The target is a predicted acetyltransferase from Eubacteriales, possibly just one domain of it.

Target sequence: MNITIRKVNINDLDSVAKVEAECFPQAEAAAKSSLKERIKTFPESFFVAEIDNEIIGFINGCVINGTVIYDKLYKDSTLHVPEGDYQTIFGLDVVPNYRHRGIATQLMNYMIKSSKLSGRKGIILTCKDNLIEYYEKFGYKNKGISKSVHGGAKWYDMILEFNEE

Starting binder sequence: MKELLKEMREAHEVVVVLLNKGKIALVFLTDKKGRYRSEMITDKKDIKEILKLAEENGFKILR

None of these binders has been made or tested; every structure and binding effect is a computed prediction.

Q: The starting binder is the current lead. Imagine a version that differs only by L19K, K21R and Y36F. How would its affinity compare?

A: Predicted affinity is far lower, and no reliable bound arrangement emerges. In the lead, L19 on the first strand rests against target I112 and F162, while Y36 on the third lies against target I5 and Y110. Loop residue K21 hardly reaches the target. A charge on that first greasy patch seems a likelier problem than a lost hydroxyl, but the round cannot separate them.

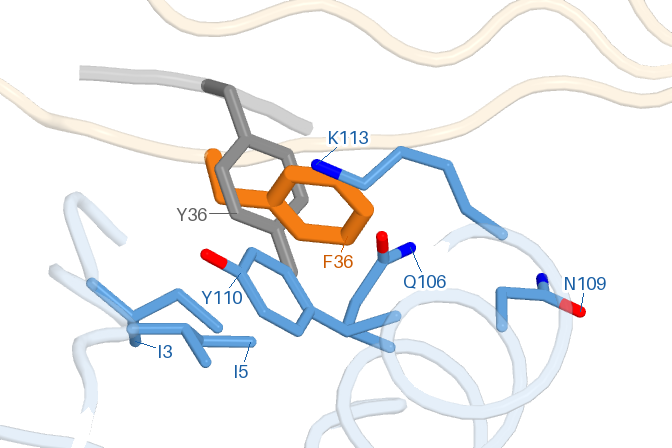
Y36F near target I5, Q106 and Y110, with the old side chain gray, the new one orange and target residues blue. Here and below, any dashes link polar atoms that lie close in one sampled model; only those that persist from model to model count as bonds in the text.

Q: Is the binder worse than the current lead after R37E, M40Q, K60R and L62Q?

A: Yes, it is predicted to bind far worse, with no dependable placement. Positions 37 and 60 were marginal, but M40 covered target K137 and F138, and L62 on the fourth strand leaned on target L117. Making both polar may weaken the interface, though neither can be blamed alone.

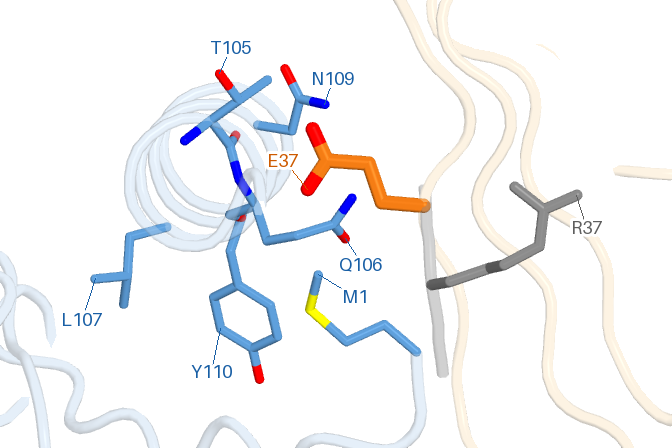
R37E overlaid on the lead's pose, near target T105 and Q106.

Q: How do L18I, L19F, N20K and L26G change affinity?

A: They probably lower it greatly, and the modelled binding position becomes uncertain. L26, on the second strand, lay against target N109 and I112, and glycine leaves no side chain to do that while also tending to destabilize strands. Phenylalanine keeps position 19 hydrophobic but may fit poorly. L18 bonded to target K116 through its backbone, which isoleucine could in principle still do.

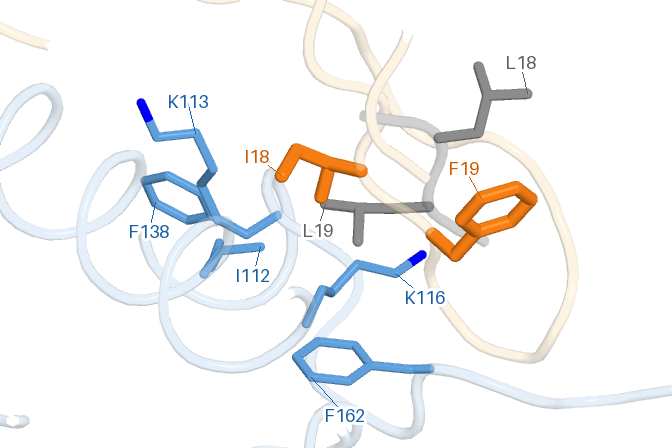
L19F and L18I overlaid on the lead's pose, near target I112, K116 and F162.

Q: Where does a variant with V15Q, L19E and R63E stand relative to the current lead?

A: Far behind in predicted binding, without a trustworthy complex. V15 only grazed target K113, and R63 held target K116 through its backbone. Glutamate at 19 would bring a charge up to target I112 and F162, a plausible cost whatever glutamate at 63 might gain from the nearby lysine.

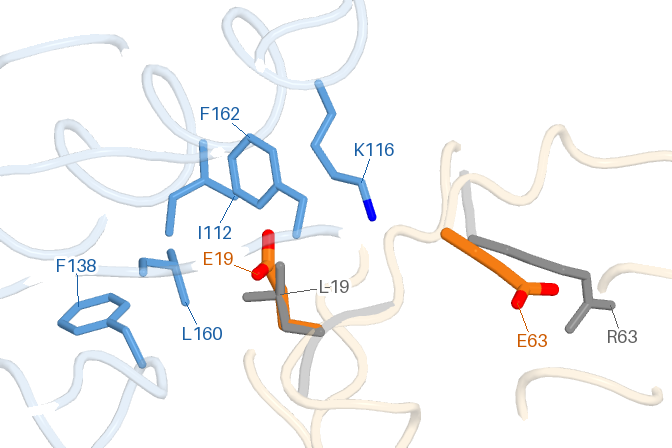
L19E and R63E overlaid on the lead's pose, near target I112, K116 and F162.

Q: What would you expect from L18F, K21R and M40E?

A: Expect weaker binding. F18 keeps the backbone hydrogen bond to target K116, and R21 gains a salt bridge with target E165. But E40 leaves target F138 and only brushes K137. Binder I24 also loses F138, and binder S38 stops resting against target N109. A peripheral charge pair apparently cannot pay for the lost packing.

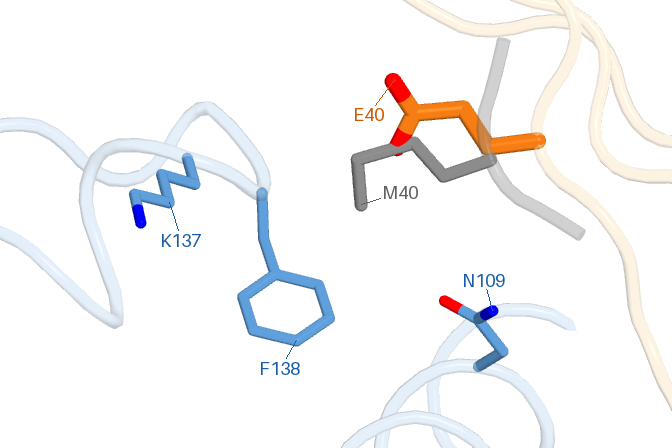
M40E beside target N109, K137 and F138.

Q: Are K21R, F28Y and Y36R together beneficial, detrimental or neutral?

A: Detrimental, by prediction. R21 reaches target E164 and E165, and Y28 keeps the old contacts with target N109 and K113 while adding a hydrogen bond to the N109 backbone. However, R36 gives up target I5 and Y110 and merely skims I3. Binder V17 and R35 also slip off target K113 and N2, respectively. Arginine seems a poor substitute for a ring on this nonpolar surface.

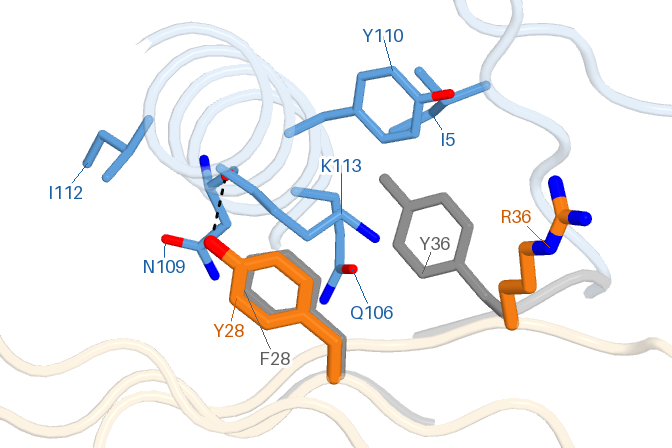
F28Y and Y36R among target I5, N109, Y110 and K113.

Q: Picture the current lead with L5K, L26Q, M40T and L62M. How would its affinity compare?

A: Predicted affinity is lower. Position 5, in the binder's helix, makes no lasting contact either way, and M62 keeps target L117 while adding K116. Q26 hydrogen-bonds to target N109 but lets go of I112. The short T40 no longer reaches target K137 or F138, and binder I24 again loses F138. Uncovering these hydrophobic residues probably outweighs the gains.

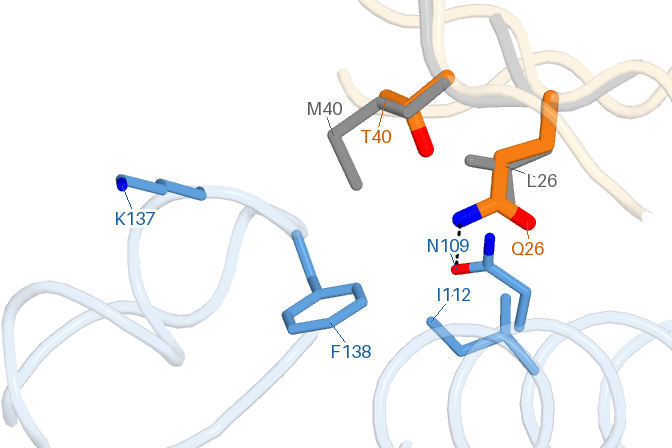
L26Q and M40T near target N109, I112, K137 and F138.

Q: Do L26I, F28K and L62I make this a worse binder than the current lead?

A: Yes, far worse in the prediction, which finds no convincing way to dock it. F28, on the second strand, lay against target N109 and K113, so a lysine there might be repelled by K113. The isoleucines preserve hydrophobicity but branch closer to the backbone, which could spoil the fit against target I112 and L117.

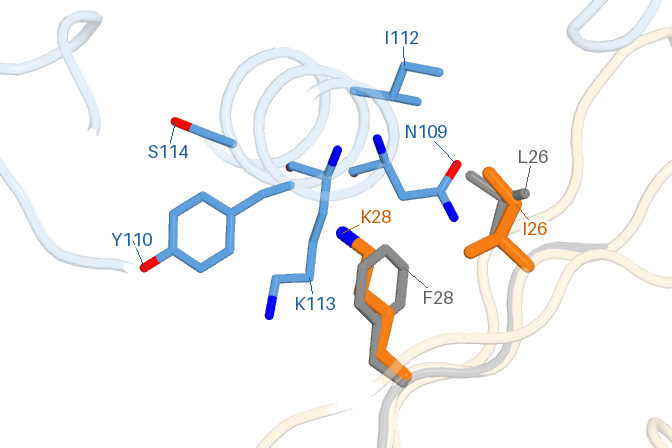
F28K and L26I overlaid on the lead's pose, near target N109, I112 and K113.

Q: What do V17I, N20K, M40T and L62M do to affinity?

A: They probably lower it sharply. I17 still meets target K113 and K116, and M62 meets K116 and L117. In the loop, K20 forms a salt bridge with target E164 and a hydrogen bond to the G139 backbone, but sits close to the like charge of K141. T40 trades target K137 and F138 for a hydrogen bond to N109, and binder L18 loses its backbone bond to K116. New polar contacts again seem unable to offset the losses.

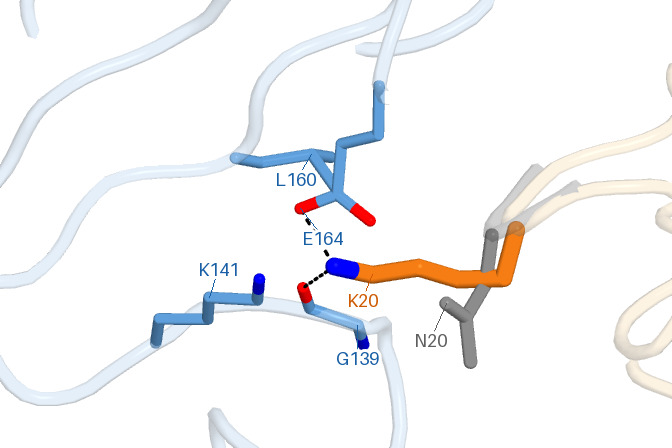
N20K among target G139, K141 and E164.

Q: Where would you place V15A, Y36L, R37Y and L62Q relative to the current lead?

A: Ahead in predicted binding, so this becomes the current lead, with all four changes carried forward. L36 gives up target Y110 but keeps I5, and its backbone now hydrogen-bonds to that of target I3. Binder F28 picks up Y110, while Y37 and R35 settle against target M1. Q62 retains target L117 and bonds to the K116 backbone, so glutamine is tolerable there. A15 makes no lasting contact. The closer engagement of the target's N-terminus may explain the gain, but no single change earns the credit.

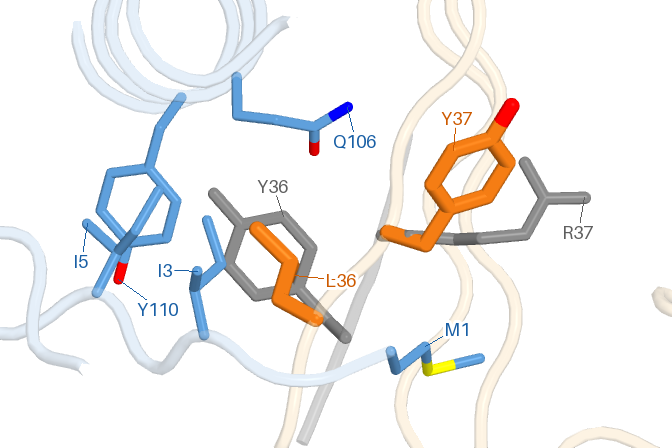
Y36L and R37Y near target M1, I3, I5 and Y110.

Q: What would you expect if this lead received L19R, K21R, L26Q and L29M?

A: Expect much weaker binding; no reliable complex is found. K21 touched target N163 and L29 touched target M1, and their replacements are conservative. L19 and L26 both covered target I112, so making one charged and the other polar is the more likely cause.

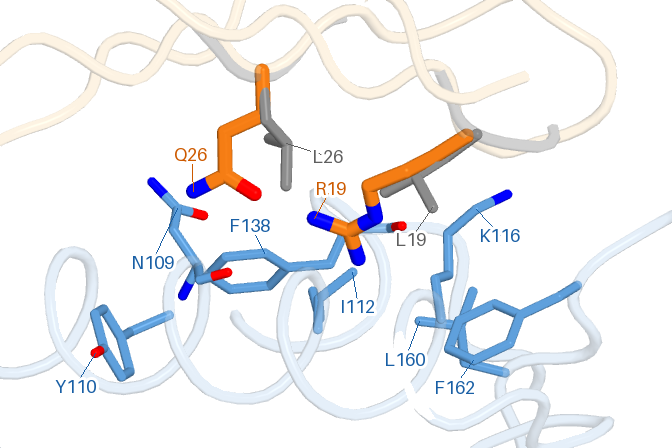
L26Q and L19R overlaid on the lead's pose, near target N109, I112 and F162.

Q: Which label suits L19T, L26D, R35K and L36Y: beneficial, detrimental or neutral?

A: Strongly detrimental, as computed, with the binder's position unresolved. R35 lay along target M1 and N2, and tyrosine at 36 has already been accommodated in the starting design. Suspicion therefore falls on the small threonine and charged aspartate replacing the leucines over target I112.

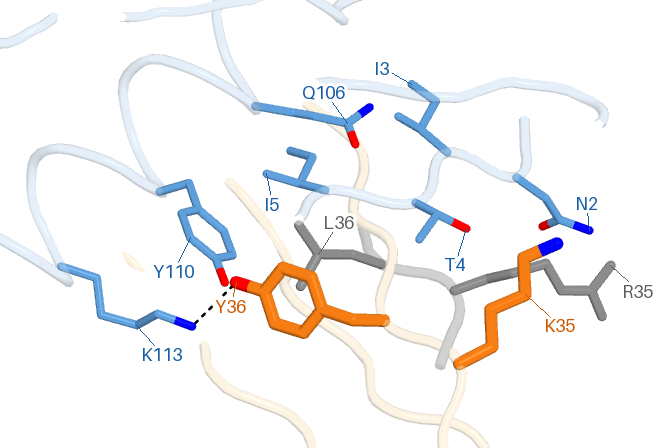
L36Y and R35K near target N2, I3, I5 and Y110.

Q: Suppose the only changes to the current lead are I24Y, G34S and Q62T. How does affinity compare?

A: Predicted affinity is far lower, and no placement is credible. I24 sat against target F138, where tyrosine may be too bulky. Threonine at 62 may be too short to span target K116 and L117, and serine restricts the backbone at 34, which scarcely met target T4. Any of these could contribute.

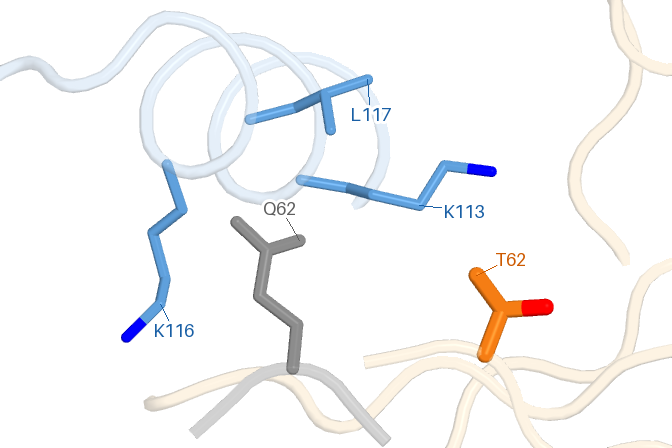
Q62T overlaid on the lead's pose, near target K113, K116 and L117.

Q: Is the binder worse than the current lead after F28N, L36Y and Q62L?

A: No, it is predicted to bind better, and it becomes the current lead with all three changes. Y36 keeps the backbone bond to target I3, lies against I5, Q106 and Y110, and hydrogen-bonds to the Y110 backbone. The smaller N28 releases target N109 and Y110 but still touches K113, perhaps making room for that tyrosine. L62 rests on target K116 and L117 without glutamine's hydrogen bond, and binder R35 loses target M1. The gain belongs to the combination.

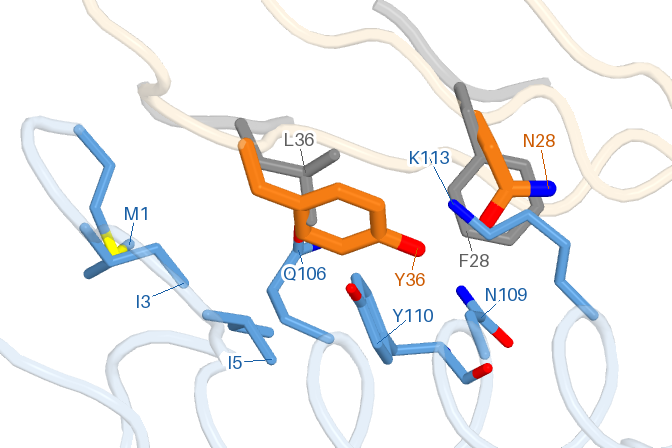
L36Y and F28N among target I3, I5, Q106, Y110 and K113.

Q: How do R35H, Y36T and L62D affect affinity?

A: They probably cut it severely, leaving no well-defined complex. Threonine is unlikely to match the reach of Y36 across target I5, Q106 and Y110. Aspartate at 62 would set a charge beside the hydrophobic target L117, and histidine may disturb the contact of R35 with target N2.

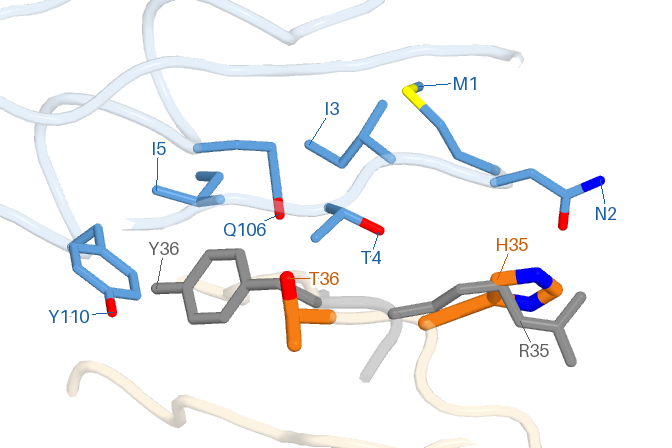
Y36T and R35H overlaid on the lead's pose, near target N2, I5 and Y110.

Q: Where does a variant with L18Y, Y37S, K60F and R63H stand against the current lead?

A: Far behind in predicted binding, and modelled in a different position. Binder positions 18 and 63 lose their backbone bonds to target K116 and only graze target T78. F60 lies against target K36 and K40, whereas the lysine it replaces touched L117, and S37 makes no lasting contact. The contacts describe the move without explaining it.

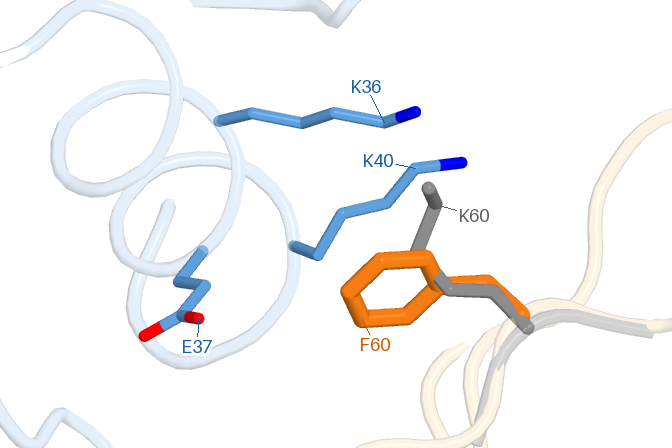
K60F near target K36, E37 and K40, with the old binder overlaid on the new pose.

Q: What would you expect from N28F, Y37R and L62M?

A: Expect weaker binding. F28 regains target N109, R37 just brushes target Q106 as tyrosine did, and M62 keeps target K116 and L117. The hydrogen bond from binder Y36 shifts from the backbone of target Y110 to that of Q106. The restored ring at 28 may nudge the tyrosine, but these small differences do not clearly account for the drop.

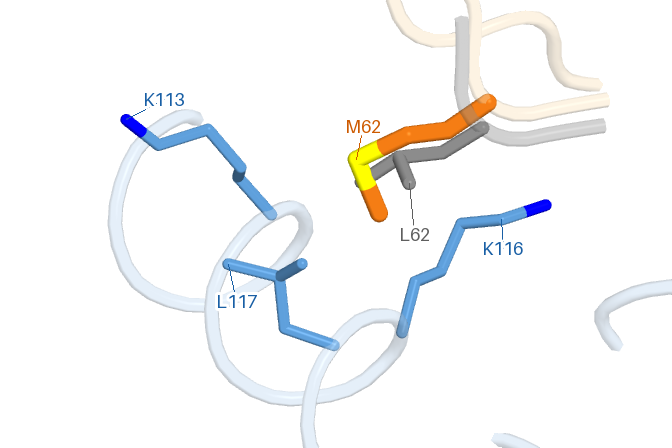
L62M beside target K113, K116 and L117.

The best design overall is the lead from round 14. It differs from the start by V15A, F28N and R37Y, and is predicted to bind far better, with a confidently modelled interface.

Final binder sequence: MKELLKEMREAHEVAVVLLNKGKIALVNLTDKKGRYYSEMITDKKDIKEILKLAEENGFKILR

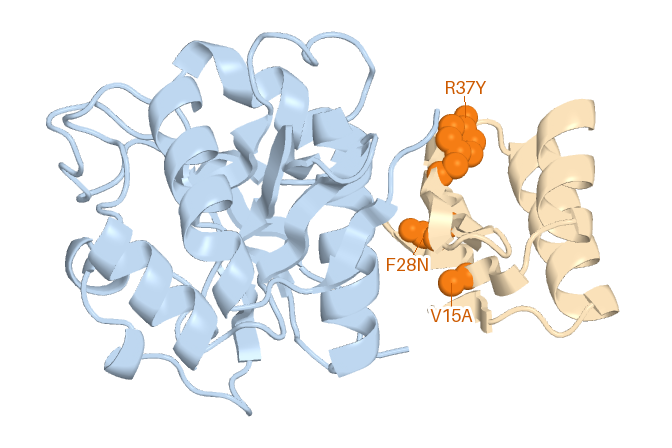
The whole final complex, with the target pale blue, the binder pale orange and side chains that differ from the start as orange spheres.

The predictions favor a binder whose strands lay hydrophobic side chains over the target's helices: L19 on target I112 and F162, L26 on N109 and I112, and I24 and M40 on F138. Every variant that altered one of these fared worse, though always alongside other changes. They also favor tyrosine at binder position 36, reaching target I5, Q106 and Y110 and bonding by its backbone to I3, paired with a small asparagine at 28. Leucine or glutamine can serve at 62 against target K116 and L117.

Around these, the favored design keeps binder V17 against target K113 and K116, hydrogen bonds from binder S38 to target Q106 and N109, and backbone bonds from binder L18 and R63 to target K116. The predictions argue against charged or shortened side chains over the hydrophobic patches, and against giving up that packing for salt bridges at the rim.